# An antibody Fv against a Shewanella DUF2057 family protein

The target, a DUF2057 family protein from Shewanella: MNTLLKTALITGLFATLNANATTLAFPDTIKVTGVNGEHNGHSQMVDLQQGQQLIEIQYHDIFAANADDSGAWVKSDPLYLLVKFADEGDYQLELPQIYSEDDAYDFLEQPMLTLRNAQGQGEQVTLMTHHQLMAQLLFAKQ

The starting Fv, numbered sequentially along each chain: VH: QVQLQESGAEVMKPGASVKISCKATGYTLSKSLVEWMKQRPGGGLEYIGEIIPKNDTTYYNEKFKGKATFTADTSSNTAYMQLSSLTSEDSAVYYCARHSILEDYWGQGTTLTVSS VL: DIELTQSPATLSVTPGDSVSLSCRASQSVLRNLHWYQQKSHEPPRLLIKYATELLSGIPSRFSGSGSGTDFTLSINSVETEDFGMYFCGQEFLFQYTFGGGTKLEIK

This is the structural model for those sequences.
């Protein structure tokens, strides 16, 4: 099984399941735990609406230097993505290259991801901590 | 080619209402959203709000609630903004806009003059 | 509301000069700060999204930097077509606000 075959199957499944829907796909190392304040049990893909969407995620991955290493987990606290989906369509989140435990901690200090549309255009988005989200939501109510 | 064509300039009396149109070409309005902006003389830009034409979902900046009303006609690929109870404070250039990943499109602007 | 303060209000330069325009937010907007150019009698045009991301077709002499509250638009070797108004704007969370603008004029 190679990466191209797996990618083709996933892409085909999205096309048949979500005509006229807005969707967001996540890397295997991202666990989606909530959408717009509703608990989400588990998903690598979520159905969204156009407009502003709030998504709760956690990063998790395991790093081992060699076959004899049992590995070390890096798991984040909950992180939040607040993004406006102007155009209907299929989107995906892409992580930067993270090859080591140190890379993972560096990423988590300033968690920037690429949001990419079906046309291959991408933009940088930043995940928020719970504290950052609460501060922004309190200000928005003013 | 993506274009947003707004209706022409308007001269209105205080207390009247006006409806500005924004016709989209080169894409399907119901697969996107339309934002509305106000620019007064002196250059200040203000976000009025937005509409998602697929299901008529609207958001209004609190400052413009009761002033602006958005509608859309997906069969004519046209969005509309109505401004009510006009005052001299409503004299401005009004833009419709569509922002996408790494692209933006603006209408040419509609100049509204409210005078007695 | 989040206020954006731009400085200077006017910047007079000779073509070929390099310049920096400042935008300061009253509270952190992370990287959700955008830069617009507006020439006389034209709609605004988005130059830079999310502090640093150049839009398609924007010349590479334009660049953006900053995060949080302090942001800079830089123009390396200003050309005559670059004069006009420059606005910063933020759409972070539920607030959409713009700065008062910087006028870039040919000395």
């Amino acid at each position: 099984m190679n990466t191209l075959l797996k990618t083709a199957l996933i892409t085909g499944l999205f096309a048949t399941l979500n005509a006229n829907a807005t969707t967001l796909a996540f890397p295997d190392t991202i666990k989606v735990t909530g959408v717009n304040g509703e608990h989400n049990g588990h998903s690598q893909m979520v159905d969204l609406q156009q407009g502003q969407q709030l998504i709760e995620i956690q990063y998790h991955d395991i790093f081992a230097a060699n076959a004899d290493d049992s590995g070390a987990w890096v798991k984040s606290d909950p992180l939040y993505l607040l993004v406006k989906f102007a155009d209907e369509g299929d989107y995906q989140l892409e992580l930067p290259q993270i090859y080591s435990e140190d890379d993972a901690y560096d990423f988590l200090e300033q968690p920037m991801l690429t949001l990419r549309n079906a046309q291959g255009q991408g933009e940088q988005v930043t995940l928020m901590t719970h504290h950052q989200l609460m501060a922004q939501l309190l200000f928005a109510k003013q | 080619q993506v274009q947003l064509q707004e209706s022409g300039a308007e001269v209105m009396k205080p207390g009247a209402s006006v409806k500005i149109s924004c016709k989209a070409t080169g894409y399907t309005l119901s697969k996107s959203l339309v934002e509305w902006m106000k620019q007064r003389p002196g250059g200040g830009l203000e976000y009025i709000g937005e509409i998602i034409p697929k299901n008529d979902t609207t958001y209004y900046n609190e400052k413009f609630k009761g002033k602006a009303t958005f509608t859309a006609d997906t069969s004519s690929n046209t969005a509309y903004m109505q401004l009510s109870s006009l005052t001299s404070e409503d004299s401005a250039v009004y833009y419709c806009a569509r922002h996408s990943i790494l692209e933006d499109y603006w209408g040419q602007g509609t100049t509204l003059t409210v005078s007695s | 509301d989040i206020e954006l303060t731009q400085s200077p209000a006017t910047l007079s330069v000779t073509p070929g000069d390099s310049v920096s325009l400042s935008c300061r937010a009253s509270q952190s907007v992370l990287r959700n700060l955008h830069w617009y150019q507006q020439k006389s009698h034209e709609p605004p045009r988005l130059l830079i999204k999310y502090a640093t991301e150049l839009l398609s077709g924007i010349p590479s002499r334009f660049s953006g930097s900053g995060s949080g509250t302090d942001f800079t638009l830089s123009i390396n070797s200003v050309e005559t077509e670059d004069f006009g108004m420059y606005f910063c704007g933020q759409e972070f969370l539920f607030q959409y606000t713009f700065g008062g603008g910087t006028k870039l004029e040919i000395k």

Every structure and binding outcome here was computed rather than measured.

## CDR-H1 and the light-chain loops

The variant with VH Leu33Tyr, VL Arg31Met and VL Leu93Val was predicted to bind far worse than the starting design, which was kept. The original side chains had all rested on the target: VH Leu33 on Lys84 and Ala86, VL Arg31 on Met112, and VL Leu93 on Leu82. The variant could not be placed reliably, so the cause remained unclear.

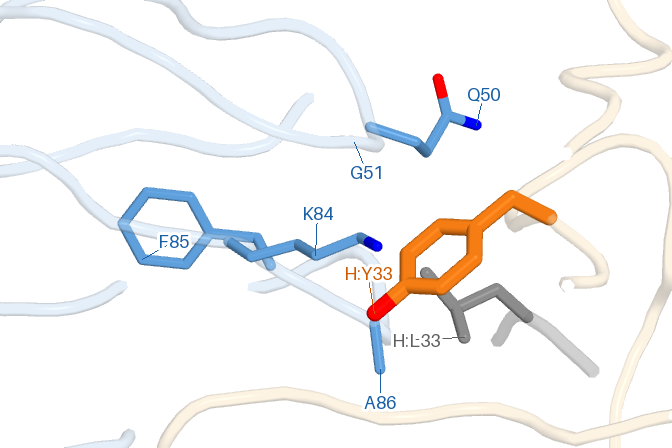
VH Leu33Tyr near target Lys84 and Ala86, with the old side chain gray, the new one orange and target residues blue. Each close-up shows one of several predicted models, with close polar atoms joined by dashes; the text counts only contacts that most of the models share.

For the binder carrying VL Leu30Met, Arg31Met and Tyr50Leu, predicted association was disfavored relative to the starting design, and the changes were dropped. VL Met30 kept target Met128 and reached Gln132, but VL Met31 left target Met112 and only grazed Gln110. VL Leu50, lacking tyrosine's hydroxyl, lost the hydrogen bond to target Glu123 and lay against Gln124 instead. Hydrogen bonds from VH Ser100 to target Asp87 and from VH Glu103 to target Gln121 also disappeared. These polar losses may have outweighed the new packing.

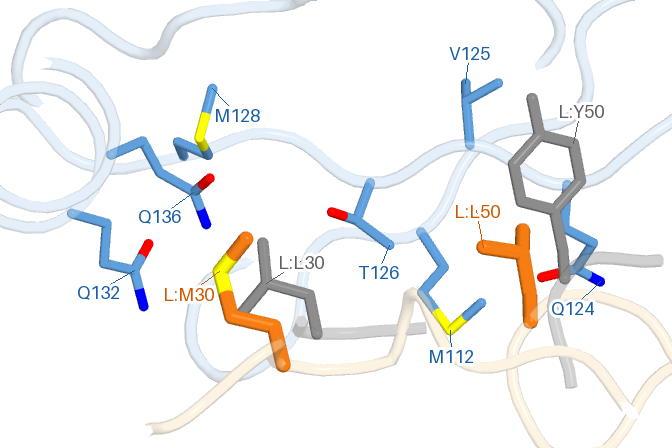
VL Leu30Met and Tyr50Leu with target Gln124, Met128 and Gln132.

## VH and the target's acidic loop

Consider VH Leu33Asp, Lys54Trp and Arg98Lys, which together greatly worsened predicted binding and were discarded. VH Asp33 put a negative charge close to target Asp87. VH Trp54 packed along that loop and bonded to its backbone, but gave up lysine's salt bridge to target Glu88. VH Lys98 preserved the salt bridge to target Asp87. The pose shifted, and contacts with target Gln50 were lost. Making VH less positive beside an acidic loop was a plausible cause.

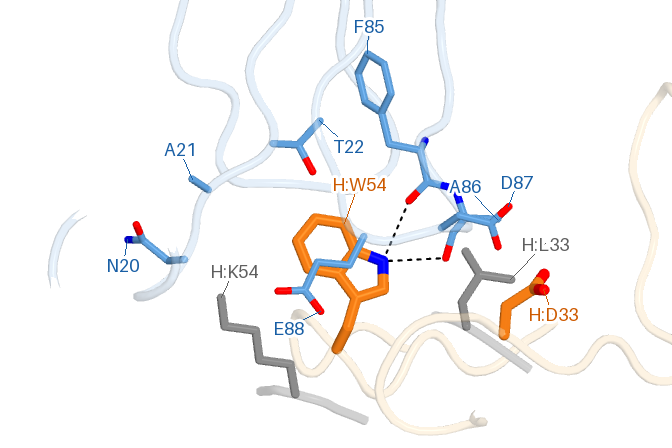
VH Lys54Trp and Leu33Asp beside target Phe85, Ala86, Asp87 and Glu88.

With VH Leu33Ser, VH Arg98Trp and VL Tyr96Asn, predicted affinity fell sharply, and the starting design again stayed. No trustworthy pose emerged. Serine offered less surface than VH Leu33 had laid against target Lys84 and Ala86, and tryptophan could not reproduce the salt bridge from VH Arg98 to target Asp87. VL Tyr96 had only brushed target Lys84. Their separate effects were unknown.

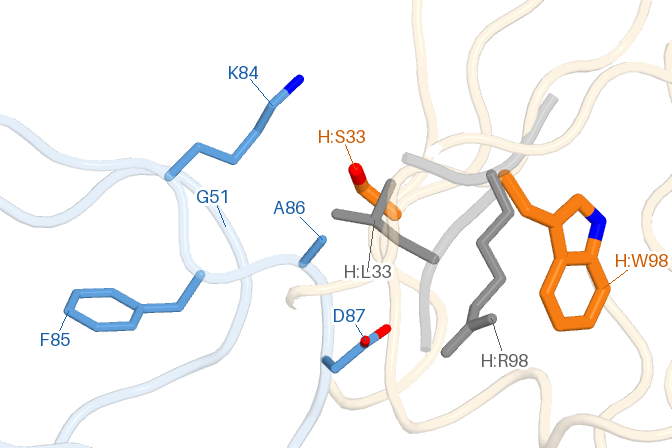
VH Leu33Ser and Arg98Trp, overlaid on the earlier design's pose, near target Lys84, Ala86 and Asp87.

## CDR-L2 and CDR-L3

The VL Tyr50Arg, Phe92Ile and Leu93Phe variant was expected to bind more avidly than the starting design, and became the best design so far. VL Arg50 replaced a hydrogen bond to target Glu123 with a salt bridge, bonded to the Gln124 backbone and packed on Val125. VL Ile92 kept target Gln136 but lost Met128. The larger VL Phe93 moved from target Leu82 to Gln136, Leu137 and Ala140. Either charge pairing or broader hydrophobic contact could have helped.

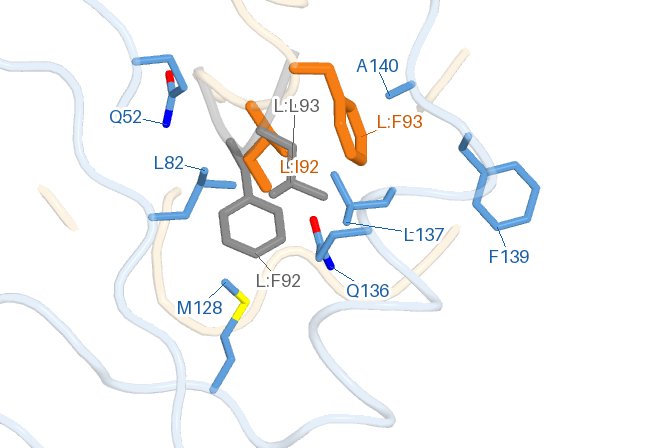
VL Leu93Phe and Phe92Ile with target Leu82, Met128, Gln136, Leu137 and Ala140.

The VL Phe94Val variant was predicted to bind about as well as the best design so far, and was not adopted. Phenylalanine had lain against target Gln52, whereas valine touched Lys84, and VL Phe93 lost contact with target Gln136. The ring at VL 94 appeared dispensable.

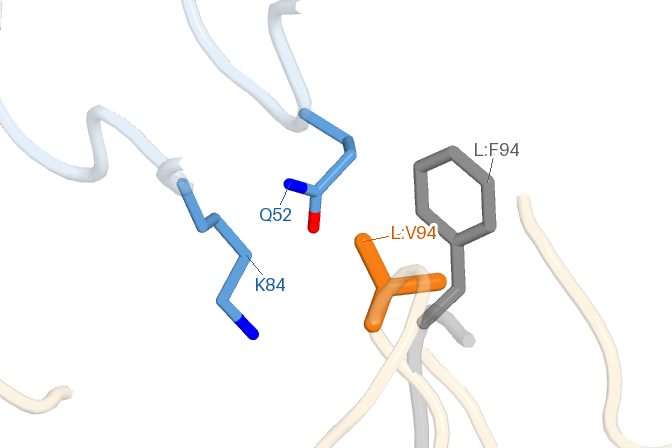
VL Phe94Val with target Gln52 and Lys84.

## CDR-H1 and the charged VH residues

For the binder carrying VH Ser30Asn, Glu50Ala and Arg98Asn, computed association was strongly disfavored relative to the best design so far, and the changes were dropped. No dependable complex was obtained. VH Ser30 had scarcely met the target, but VH Glu50 had paired with target Lys84 and VH Arg98 with target Asp87. Removing those charges was the likelier explanation.

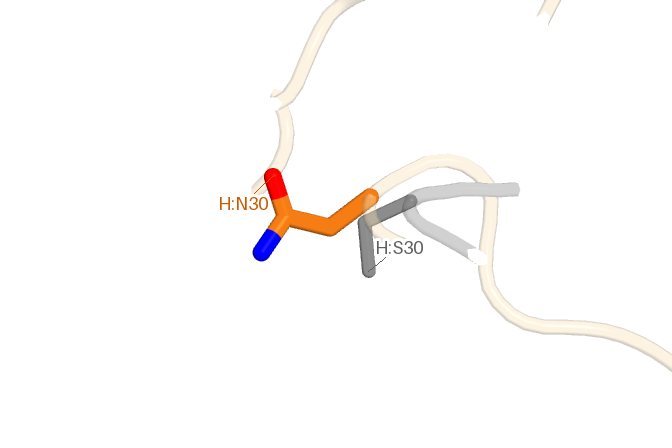
VH Ser30Asn, with no target residue close enough to be drawn.

VH Lys31Arg left predicted binding about the same and was not kept. Both residues bonded to target Glu88 backbone to backbone, an interaction that needs no particular side chain, which may explain the tolerance. VH Arg31 lost the packing on target Glu88 but added a backbone hydrogen bond to target Gln50.

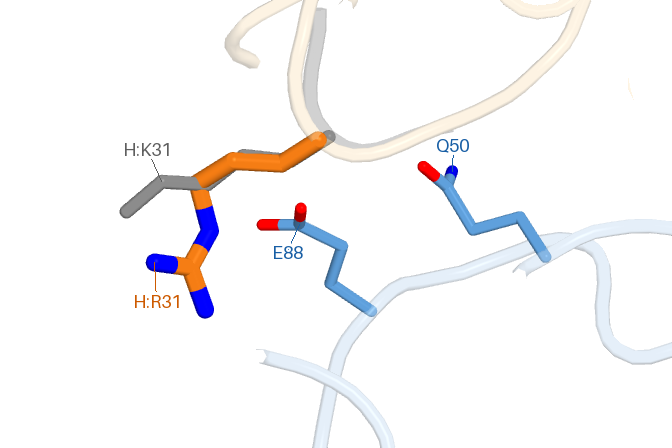
VH Lys31Arg with target Gln50 and Glu88.

## Around target Glu123 and Lys84

VL Glu53Asn improved predicted affinity, giving a new best design so far. Asparagine retained glutamate's packing on target Gln124 and its hydrogen bond to that residue's backbone, and also packed on target Glu123. VL Leu30 gained contact with target Gln136, while VL Arg50 lost its bond to the target Gln124 backbone. The neutral amide probably relieved repulsion from target Glu123 while keeping the useful contacts.

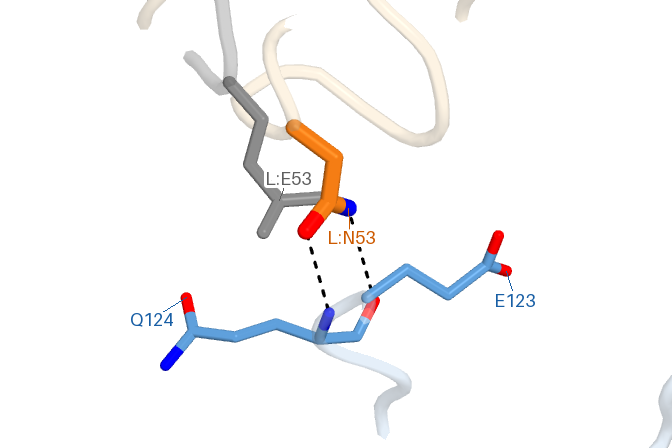
VL Glu53Asn with target Glu123 and Gln124.

The variant with VH Glu35Trp, VH Leu102Ser and VL Gln95Tyr was expected to bind less avidly than the best design so far, and was set aside. VH Trp35 made no lasting contact where glutamate had formed a salt bridge with target Lys84. VH Ser102 traded packing on target Gly122 and Glu123 for a hydrogen bond to Gln121, and VL Tyr95 stayed on target Ala140. The lost pairing with Lys84 was a plausible cost, although VH Lys31 gained a salt bridge to target Glu88.

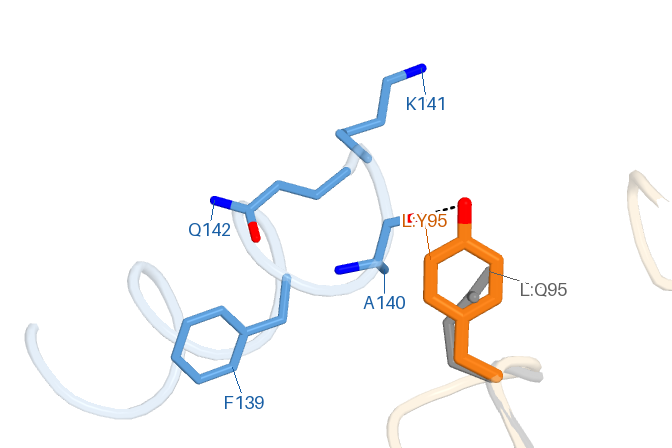
VL Gln95Tyr near target Phe139, Ala140 and Lys141.

## CDR-L1 and the surrounding loops

The VL Asn32Tyr variant was predicted to bind about equally with the best design so far, and was not retained. Asparagine had made no consistent contact, while tyrosine reached target Leu82 and Met128 and hydrogen-bonded to the Leu82 backbone. Why these added contacts brought no gain was not evident.

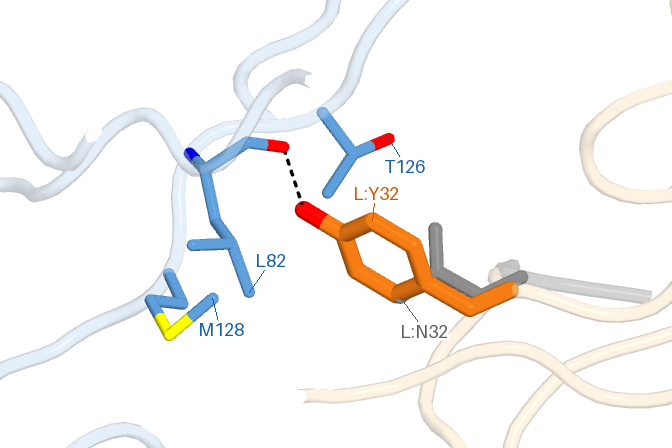
VL Asn32Tyr with target Leu82, Thr126 and Met128.

For the binder carrying VH Ser32Pro, VL Leu30Phe and VL Asn53Gly, modelled association was less favorable than for the best design so far, which stayed. VH Pro32, with neither a hydroxyl nor a backbone NH, lost serine's hydrogen bonds to target Gln50 and Asp87, and VH Lys31 lost its backbone pairing with target Glu88. VL Gly53 gave up the contacts with target Glu123 and Gln124. VL Phe30 touched the same target residues as leucine, so the other changes seemed more likely responsible.

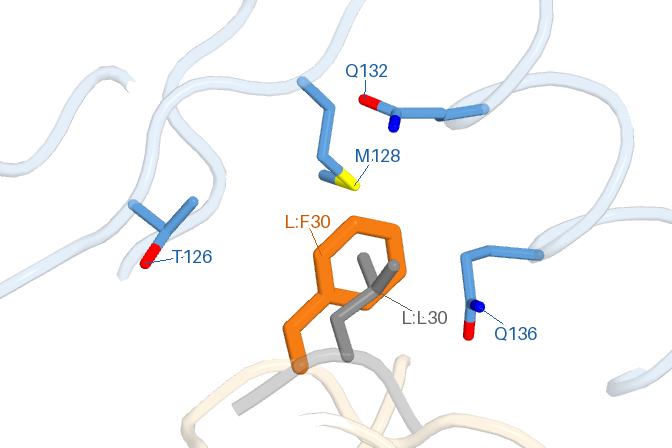
VL Leu30Phe with target Met128, Gln132 and Gln136.

Consider VL Asn32Tyr, Arg50Tyr and Gln95Ser, which together improved predicted binding and became the best design so far. VL Tyr32 again engaged target Leu82 and Met128. The restored VL Tyr50 packed on target Glu123 and Val125 without arginine's salt bridge, and VL Ser95 withdrew from target Ala140. VL Phe94 gained a backbone hydrogen bond to target Gln52. Since VL Tyr32 alone had been neutral, the gain apparently came from the other changes or from the combination.

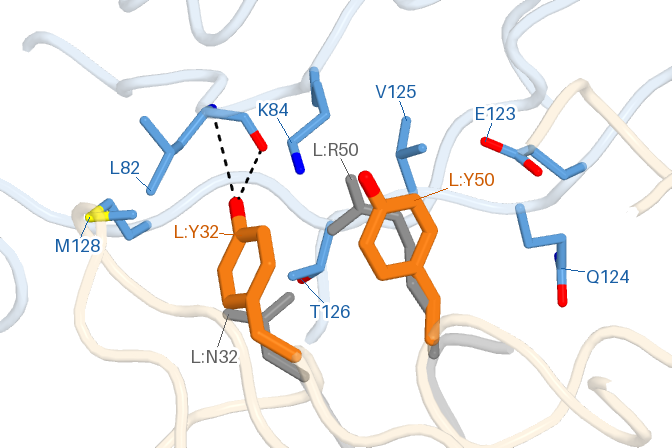
VL Arg50Tyr and Asn32Tyr with target Leu82, Glu123, Val125 and Met128.

With VH Ser30Thr, VH Lys54Arg and VL Glu91Asp, predicted affinity stayed about level with the best design so far, and the changes were not taken forward. VH Thr30 remained peripheral, and VH Arg54 preserved the salt bridge to target Glu88. The shorter VL Asp91 lost the salt bridge to target Lys84 but made a backbone hydrogen bond to target Gln52. VH Glu35 and Glu50 may have supplied enough negative charge for that lysine.

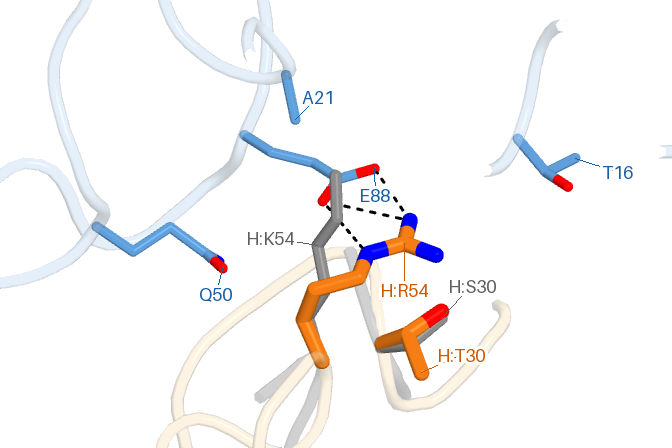
VH Lys54Arg and Ser30Thr with target Gln50 and Glu88.

## The whole interface

The best design overall kept the starting VH and carried VL Asn32Tyr, Glu53Asn, Phe92Ile, Leu93Phe and Gln95Ser. Its interface was confidently modelled, and its predicted binding was far better than at the start.

Final sequence: VH: QVQLQESGAEVMKPGASVKISCKATGYTLSKSLVEWMKQRPGGGLEYIGEIIPKNDTTYYNEKFKGKATFTADTSSNTAYMQLSSLTSEDSAVYYCARHSILEDYWGQGTTLTVSS VL: DIELTQSPATLSVTPGDSVSLSCRASQSVLRYLHWYQQKSHEPPRLLIKYATNLLSGIPSRFSGSGSGTDFTLSINSVETEDFGMYFCGQEIFFSYTFGGGTKLEIK

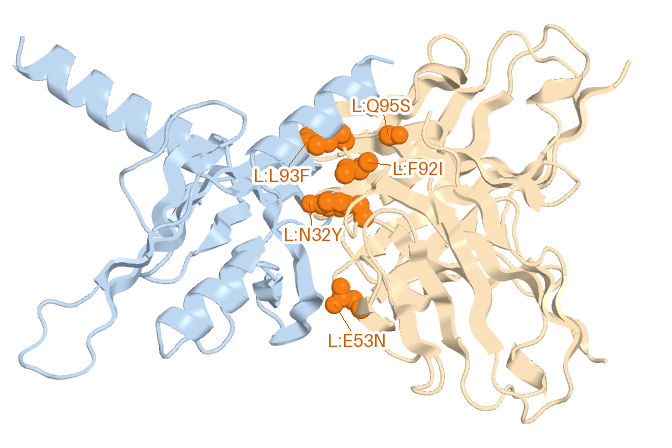
The whole final complex, with the target pale blue, the binder pale orange and side chains that differ from the start as orange spheres.

The predictions favored matching the charges around target Lys84, Asp87 and Glu88. Acidic VH Glu35 and Glu50 met the lysine, basic VH Arg98 met the aspartate, and lysine or arginine at VH 54 met the glutamate. VH Ser32 and Ser100 supplied hydrogen bonds to target Asp87, while VH Leu33 covered target Lys84 and Ala86.

Elsewhere they favored hydrophobic and aromatic side chains, with VH Ile101 against target Tyr91 and Leu115, and VL Leu30, Tyr32 and Phe93 around target Met128. VL Phe93 also reached target Leu54, Leu82 and Leu133. Near target Glu123, the favored designs had tyrosine or arginine at VL 50, and neutral, hydrogen-bonding asparagine outperformed glutamate at VL 53.

The predictions argued against placing acids beside target Asp87 or Glu123, removing the VH salt bridges, replacing VH Leu33, or putting proline at VH 32. Apart from the acid at VL 53, these cautions came from combined changes and remained inferences.